Shaping a small helical binder for an Alternaria cyanovirin-N domain protein

The surface in question is a patch of beta strands bordered by loops, on a cyanovirin-N domain-containing protein from Alternaria sect. Alternaria. It offers a tryptophan, a phenylalanine and valines among polar and charged neighbours, and a 67-residue minibinder covers it with its first and third helices. All structures and outcomes here are computed, and none has been checked by experiment.

Target: MKLHFAISCLAIATTTQAASYWCKCTGGSDVDIAGITYSCCSNGVSIPNKGTLTGQFFNKHKDCVVDAGSPLDVTSNSFANCCRGDPRAKLNGAQCNPN

Starting binder: MPPLTDDEIDDLIYRVIRAAQRRSRGAEEYVERVLRRFKRRDPDLVRRYQSKIAFLLRAAAAVAAAQ

Folding the sequences together gives this model.
């Protein structure tokens, strides 16, 4: 039997059940993406009203895995700001995924 | 048993984080079972990968809290 209260999952696209996000810079060479993702992951990204979020960088995957303490869009935007701000290259932004 | 390389351990921790996040239940028990196997294979592994292991434990606890 179905539950009567429906979670408004698809229309809102919330990922409140995710424990982690996988983040990576975008819009550049593979070398710049990996290096700048590593820097943003290790130094941390600024989350509005929460402070600095650091993550765990996985060399083989070139991904930064972070705690999902904030909404996906907030975290992705904060990571993107770090990626765009690195002086080594003008990367376009970031992609964070909940799975 | 042959020892795992650093790349293999890194990949294994990465995959365990993903697996724990996908579980409908028992994420903490799963991670603790995996960590027991890591310790048997390489007793120094937890010390060498302390930050990633701590992250894995936090991720499992967050999954469990959401269930």
């Amino acid at each position: 039997m179905k539950l009567h209260f429906a979670i408004s999952c698809l229309a809102i696209a919330t990922t409140t059940q995710a424990a982690s996000y996988w983040c990576k810079c975008t819009g550049g060479s593979d070398v710049d993406i990996a290096g700048i993702t590593y820097s943003c992951c290790s130094n941390g990204v600024s989350i509005p009203n929460k402070g600095t979020l650091t993550g765990q960088f996985f060399n083989k995957h070139k991904d930064c895995v972070v705690d999902a303490g904030s909404p996906l869009d907030v975290t992705s935007n904060s990571f993107a700001n770090c990626c765009r701000g690195d002086p080594r290259a003008k990367l376009n932004g970031a992609q964070c995924n909940p799975n | 048993m042959p020892p795992l390389t650093d790349d293999e351990i890194d990949d294994l921790i990465y995959r365990v984080i993903r697996a724990a996040q996908r579980r409908s239940r028992g994420a903490e028990e799963y991670v603790e079972r995996v960590l027991r196997r890591f310790k048997r294979r390489d007793p120094d592994l937890v010390r060498r990968y302390q930050s990633k292991i701590a992250f894995l434990l936090r991720a499992a606890a967050a999954v469990a809290a959401a269930q």

The binder's first helix lies over target W22 and F58, while its third runs past target Q56, V65 and D67. Each mutant is made from the best design so far and compared with it.

Problem: K52M/A62V, good idea or bad idea for predicted binding?

Solution: Bad idea; predicted binding drops sharply. Binder K52 rests against target Q56 and F58 and hydrogen-bonds to the backbone of F57, while binder A62 touches target A19. The mutant has no reliable docked position. Methionine lacks lysine's amine, which may matter, but the paired edits prevent assigning blame.

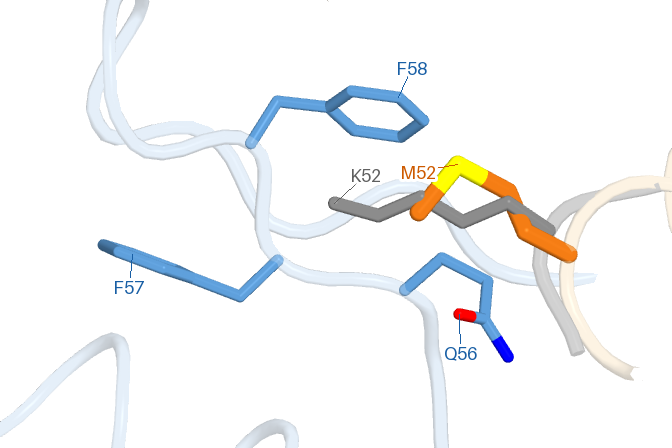
K52M, overlaid on the earlier pose near target Q56, F57 and F58, with the old side chain gray, the new one orange and the target blue. Dashes in these pictures mark polar contacts in a single prediction; some don't hold up in repeat predictions, and the text doesn't count them.

Problem: Does K52R tend to improve or spoil predicted binding?

Solution: It tends to spoil it, badly. Arginine keeps the positive charge, yet the model can no longer place the binder with confidence. Its broad, flat tip may not fit where lysine's compact amine meets the backbone of target F57.

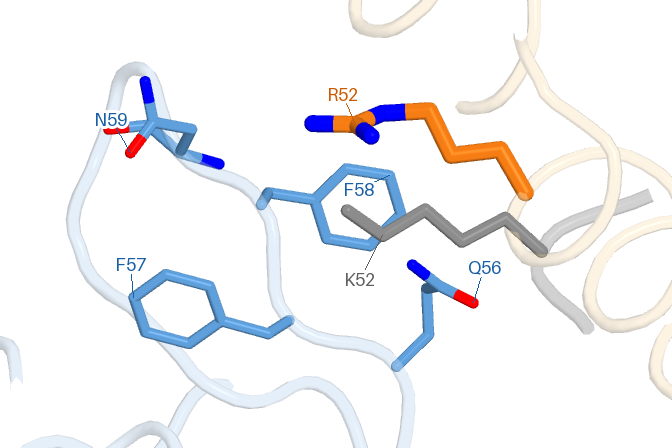
K52R beside target Q56, F57, F58 and N59.

Problem: Is predicted binding enhanced by F55N?

Solution: No, it is greatly diminished. Binder F55 spreads across target S20, Q56, V65, V66 and D67, and with asparagine no convincing complex forms. A small polar amide is probably poor cover for this partly greasy patch.

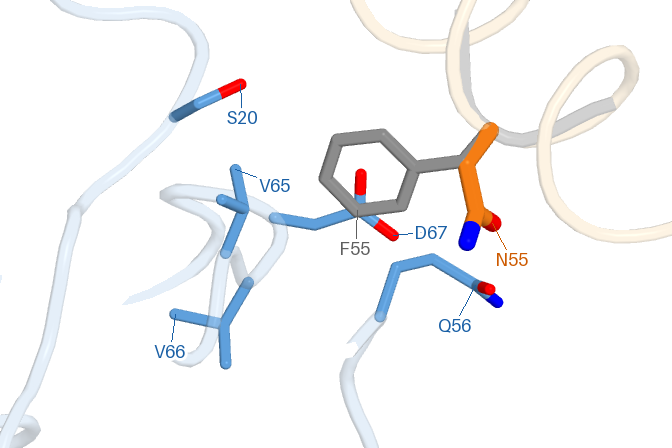
F55N, overlaid on the earlier pose near target S20, Q56, V65, V66 and D67.

Problem: Is Y14F a good or bad idea for predicted binding?

Solution: A bad one, with a steep predicted fall. Binder Y14 nestles among target W22, F58, H61 and V65 and hydrogen-bonds to W22 and D63. Phenylalanine removes only the hydroxyl, yet the pose becomes uncertain, suggesting that those hydrogen bonds help anchor the ring.

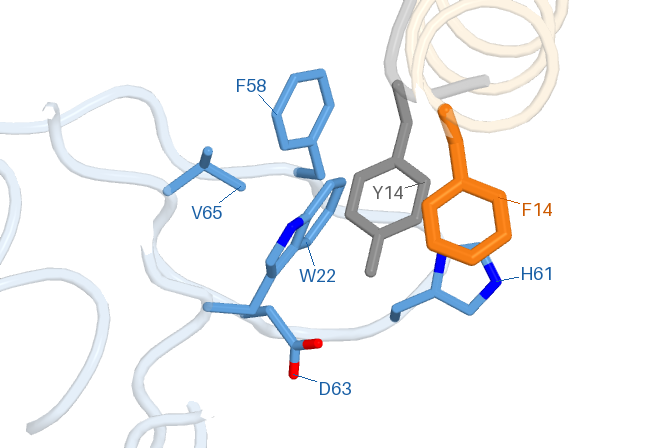
Y14F among target W22, F58, H61, D63 and V65.

Problem: Would I13T/F55S improve or spoil binding in the model?

Solution: It spoils predicted binding severely, leaving no trustworthy pose. Binder I13 had leaned on target F58, and binder F55 had covered the patch around target V65. Both replacements are smaller and more polar, so lost hydrophobic contact is a plausible cause, though neither edit is tested alone.

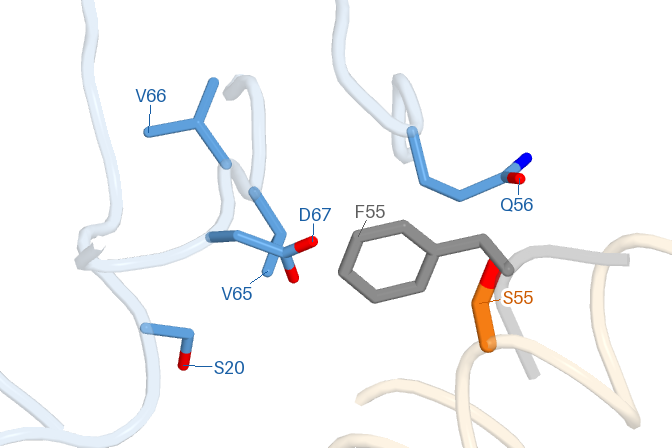
F55S near target S20, Q56, V65, V66 and D67.

Problem: Does A62K enhance predicted binding?

Solution: Yes, it is enhanced. Where alanine reaches only target A19, lysine keeps that contact and adds a salt bridge to target D67 and a hydrogen bond to the backbone of A68. Binder R58 loses its own bridge to D67, but the longer reach into the loop seems worth the trade. A62K is carried forward.

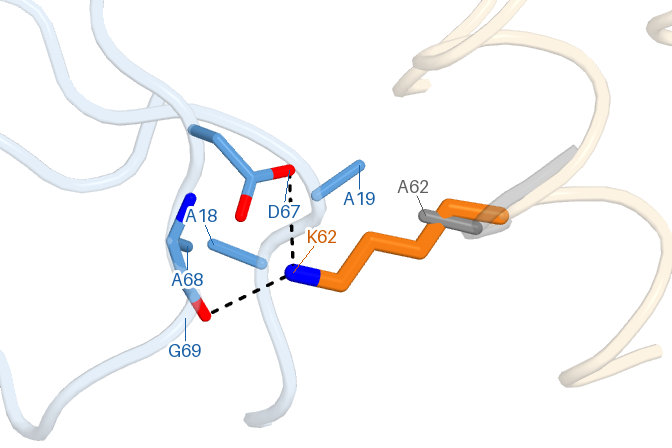
A62K beside target A18, A19, D67, A68 and G69.

Problem: What about Q21R, good or bad for predicted binding?

Solution: Bad; predicted binding plunges. Binder Q21 sits against target A18, A19 and W22 and hydrogen-bonds to the backbones of S20 and P98. With arginine the model finds no dependable arrangement, perhaps because the longer, charged side chain overfills this corner.

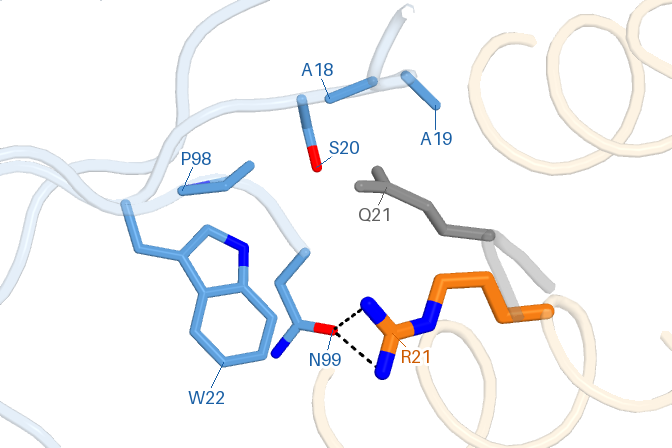
Q21R near target A18, A19, S20, W22, P98 and N99.

Problem: Does D11E tend to help or harm predicted binding?

Solution: It seems to do neither. Glutamate keeps the hydrogen bond to target H61 but gives up aspartate's packing and salt bridge with target K60. Binder D10 also loses its bond to the backbone of target N59, and binder Q21 its contact with target A19. The contacts do not explain why these losses cost so little. D11 stays.

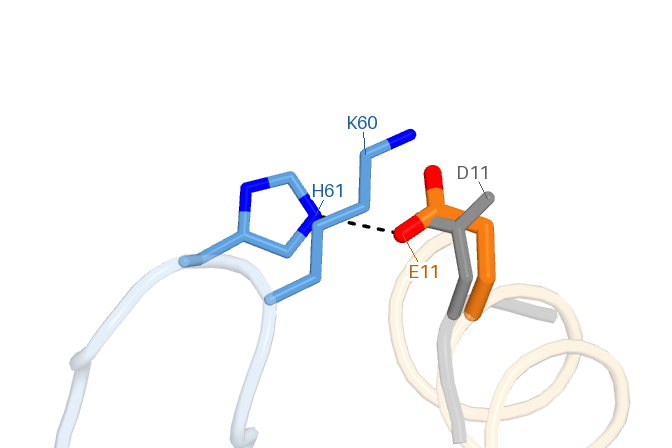
D11E beside target K60 and H61.

Problem: Is predicted binding enhanced by Q21V?

Solution: Yes, it is enhanced. Glutamine's hydrogen bonds disappear, but valine fits against target A19 and N99 and bonds to N99 through its own backbone. Binder R22 gains a hydrogen bond to the N99 backbone, while binder Y14 slips off target V65. A shorter side chain may let the helix settle against the target's chain end. Q21V joins the best design so far.

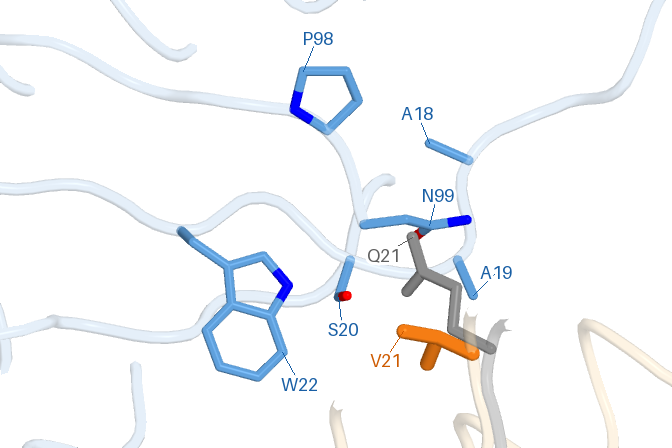
Q21V near target A18, A19, S20, W22, P98 and N99.

Problem: I13L, good idea or bad idea for predicted binding?

Solution: Neither, really; predicted binding holds steady. Isoleucine presses on target F58, whereas leucine only grazes it. An equally sized hydrophobic residue is evidently tolerated, even with looser contact. I13 stays.

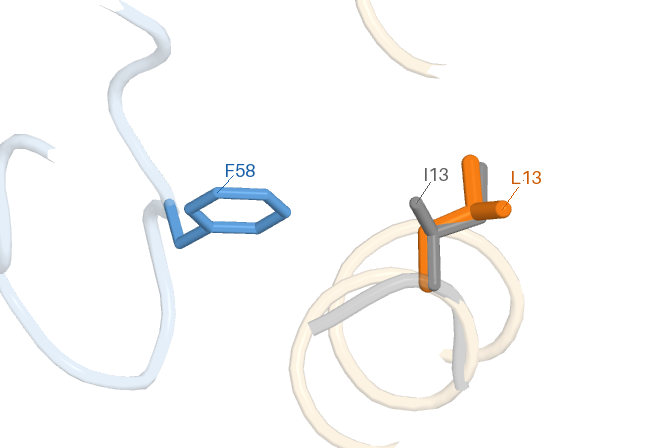
I13L beside target F58.

Problem: Should we expect I13E/R18M to improve or spoil binding?

Solution: It is expected to spoil it heavily. Binder I13 and R18 had lain against target F58 and W22 respectively, and the mutant cannot be docked with any certainty. A carboxylate beside the F58 ring looks unfavorable, but losing the arginine could also contribute.

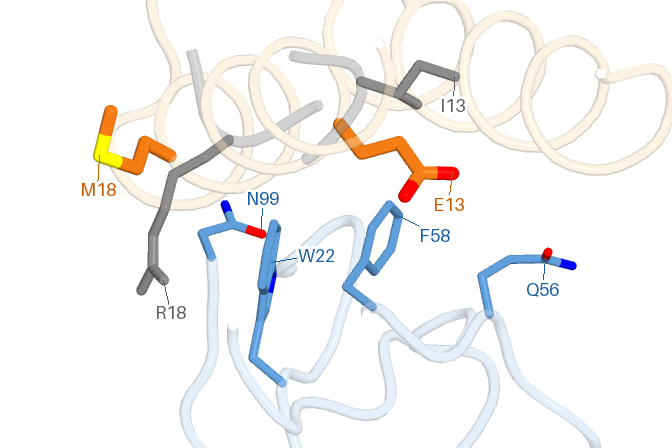
I13E/R18M, overlaid on the earlier pose near target W22, Q56, F58 and N99.

Problem: Does K52S enhance binding in the model?

Solution: No, predicted binding is diminished. Serine hydrogen-bonds to target Q56, but lysine's packing on Q56 and F58 and its bond to the F57 backbone are gone. Binder D10 gains contacts with target N59 and K60, and binder R15 moves away from the like-charged K60, apparently without making up the loss. Together with K52R, this suggests the site wants both lysine's reach and its slim tip.

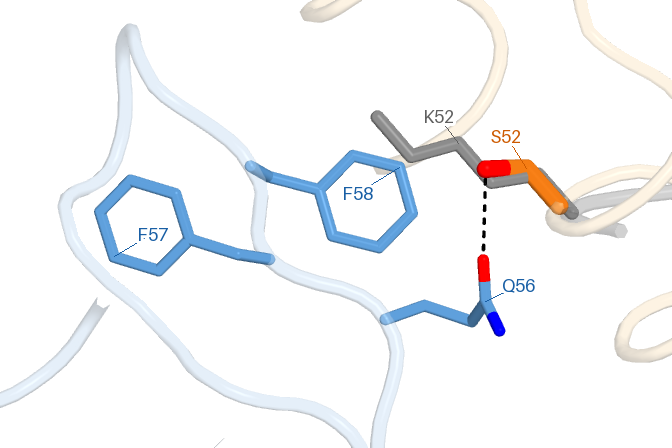
K52S beside target Q56, F57 and F58.

Problem: Is V21I a good or bad idea for predicted binding?

Solution: A bad idea; predicted binding falls a long way. Isoleucine still touches target A19 and N99 and adds W22, but the hydrogen bonds from binder residues 21 and 22 to target N99 both vanish. The extra carbon may push the helix off that spot, although the contacts hardly account for so large a drop.

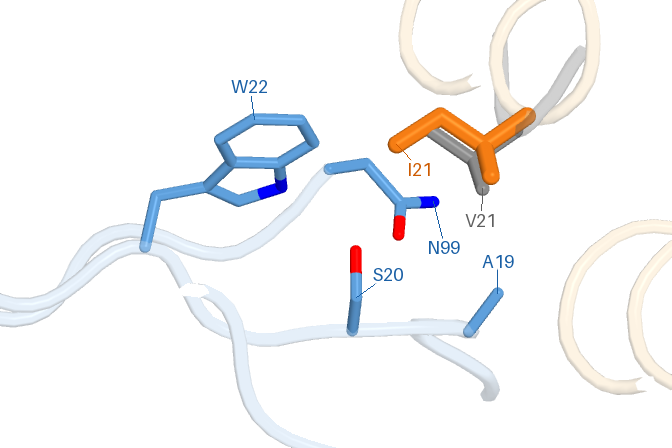
V21I near target A19, S20, W22 and N99.

Problem: Does F38E/F55L tend to improve or spoil predicted binding?

Solution: It tends to improve it. Binder position 38, on the second helix, has no lasting target contact either way. Binder L55 covers less than phenylalanine did, just target Q56 and V65, yet stays hydrophobic, unlike the asparagine and serine tried earlier. Binder Y14 regains target V65 and binder K62 bonds to the backbone of target A18. Binder S51 loses a hydrogen bond to target Q56, and binder R15 sits farther from the positive target K60. The helices may seat better, but neither edit can be credited alone. Both are kept.

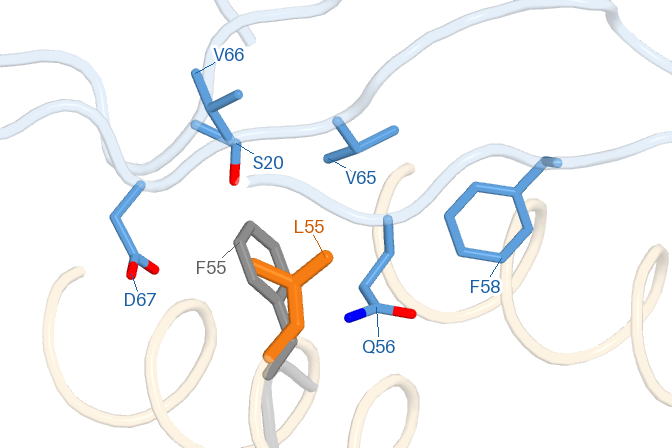
F55L near target S20, Q56, F58, V65, V66 and D67.

Problem: Is predicted binding enhanced by V21N?

Solution: No, it is essentially unaltered. Valine's packing on target A19 and N99 gives way to hydrogen bonds with A19 and S20 and contact with W22. Binder R18 takes over from binder R22 in bonding to the backbone of target N99. Compact size seems to matter more here than polarity. V21 stays.

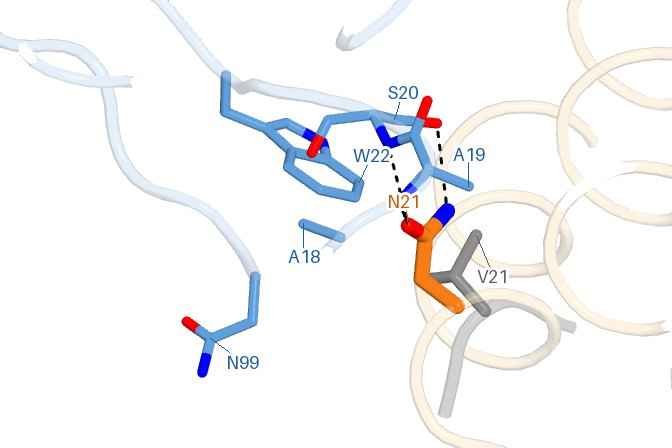
V21N near target A18, A19, S20, W22 and N99.

Problem: D10F/I13M, good idea or bad idea for predicted binding?

Solution: Bad idea; predicted binding drops steeply, and no credible pose remains. Binder D10 and I13 had both touched target F58, with D10 also bonding to the backbone of target N59. Phenylalanine's ring cannot make that bond and may crowd the site, but methionine's share of the damage is unknown.

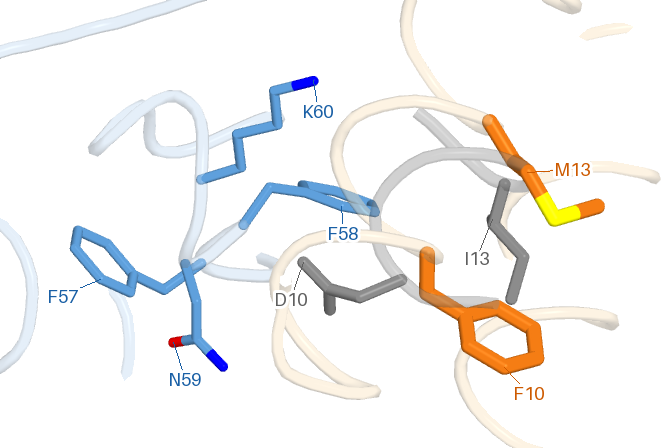
D10F/I13M, overlaid on the earlier pose near target F57, F58, N59 and K60.

The best design overall carries Q21V/F38E/F55L/A62K. It is predicted to bind far better than the starting design, and its interface is modelled with confidence.

Final binder: MPPLTDDEIDDLIYRVIRAAVRRSRGAEEYVERVLRREKRRDPDLVRRYQSKIALLLRAAAKVAAAQ

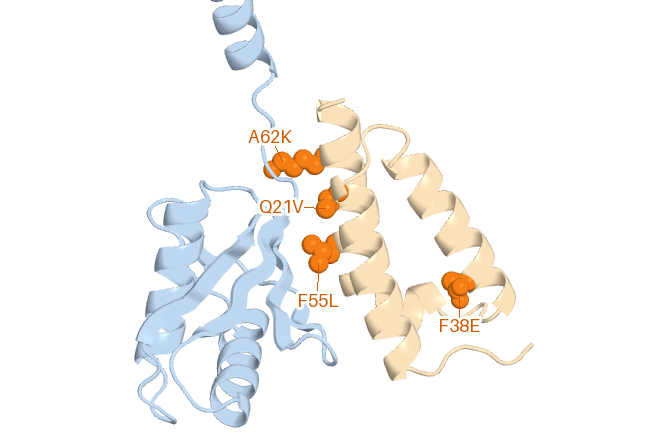
The final complex, with the target pale blue, the binder pale orange and side chains that differ from the start as orange spheres.

The predictions favor a binder that covers target W22 and F58 with I13, Y14, I17 and R18. Binder position 14 wants tyrosine, whose hydroxyl reaches target D63, and position 13 accepts isoleucine or leucine. At the edge, binder D10 bonds to the backbone of target N59, and binder position 11 takes either acid beside target H61. Binder position 21 does best with compact valine or asparagine near target A19 and N99.

On the third helix, the predictions favor lysine at binder position 52 for target Q56, F57 and F58, and a hydrophobic residue at 55 over target V65. Lysine at binder position 62 reaches the target backbone at A18 and A68, while binder R58 pairs with target D67 again in the final model. The things to avoid are removing the hydroxyl at binder position 14, arginine or isoleucine at 21, arginine or serine at 52, and small polar residues at 55.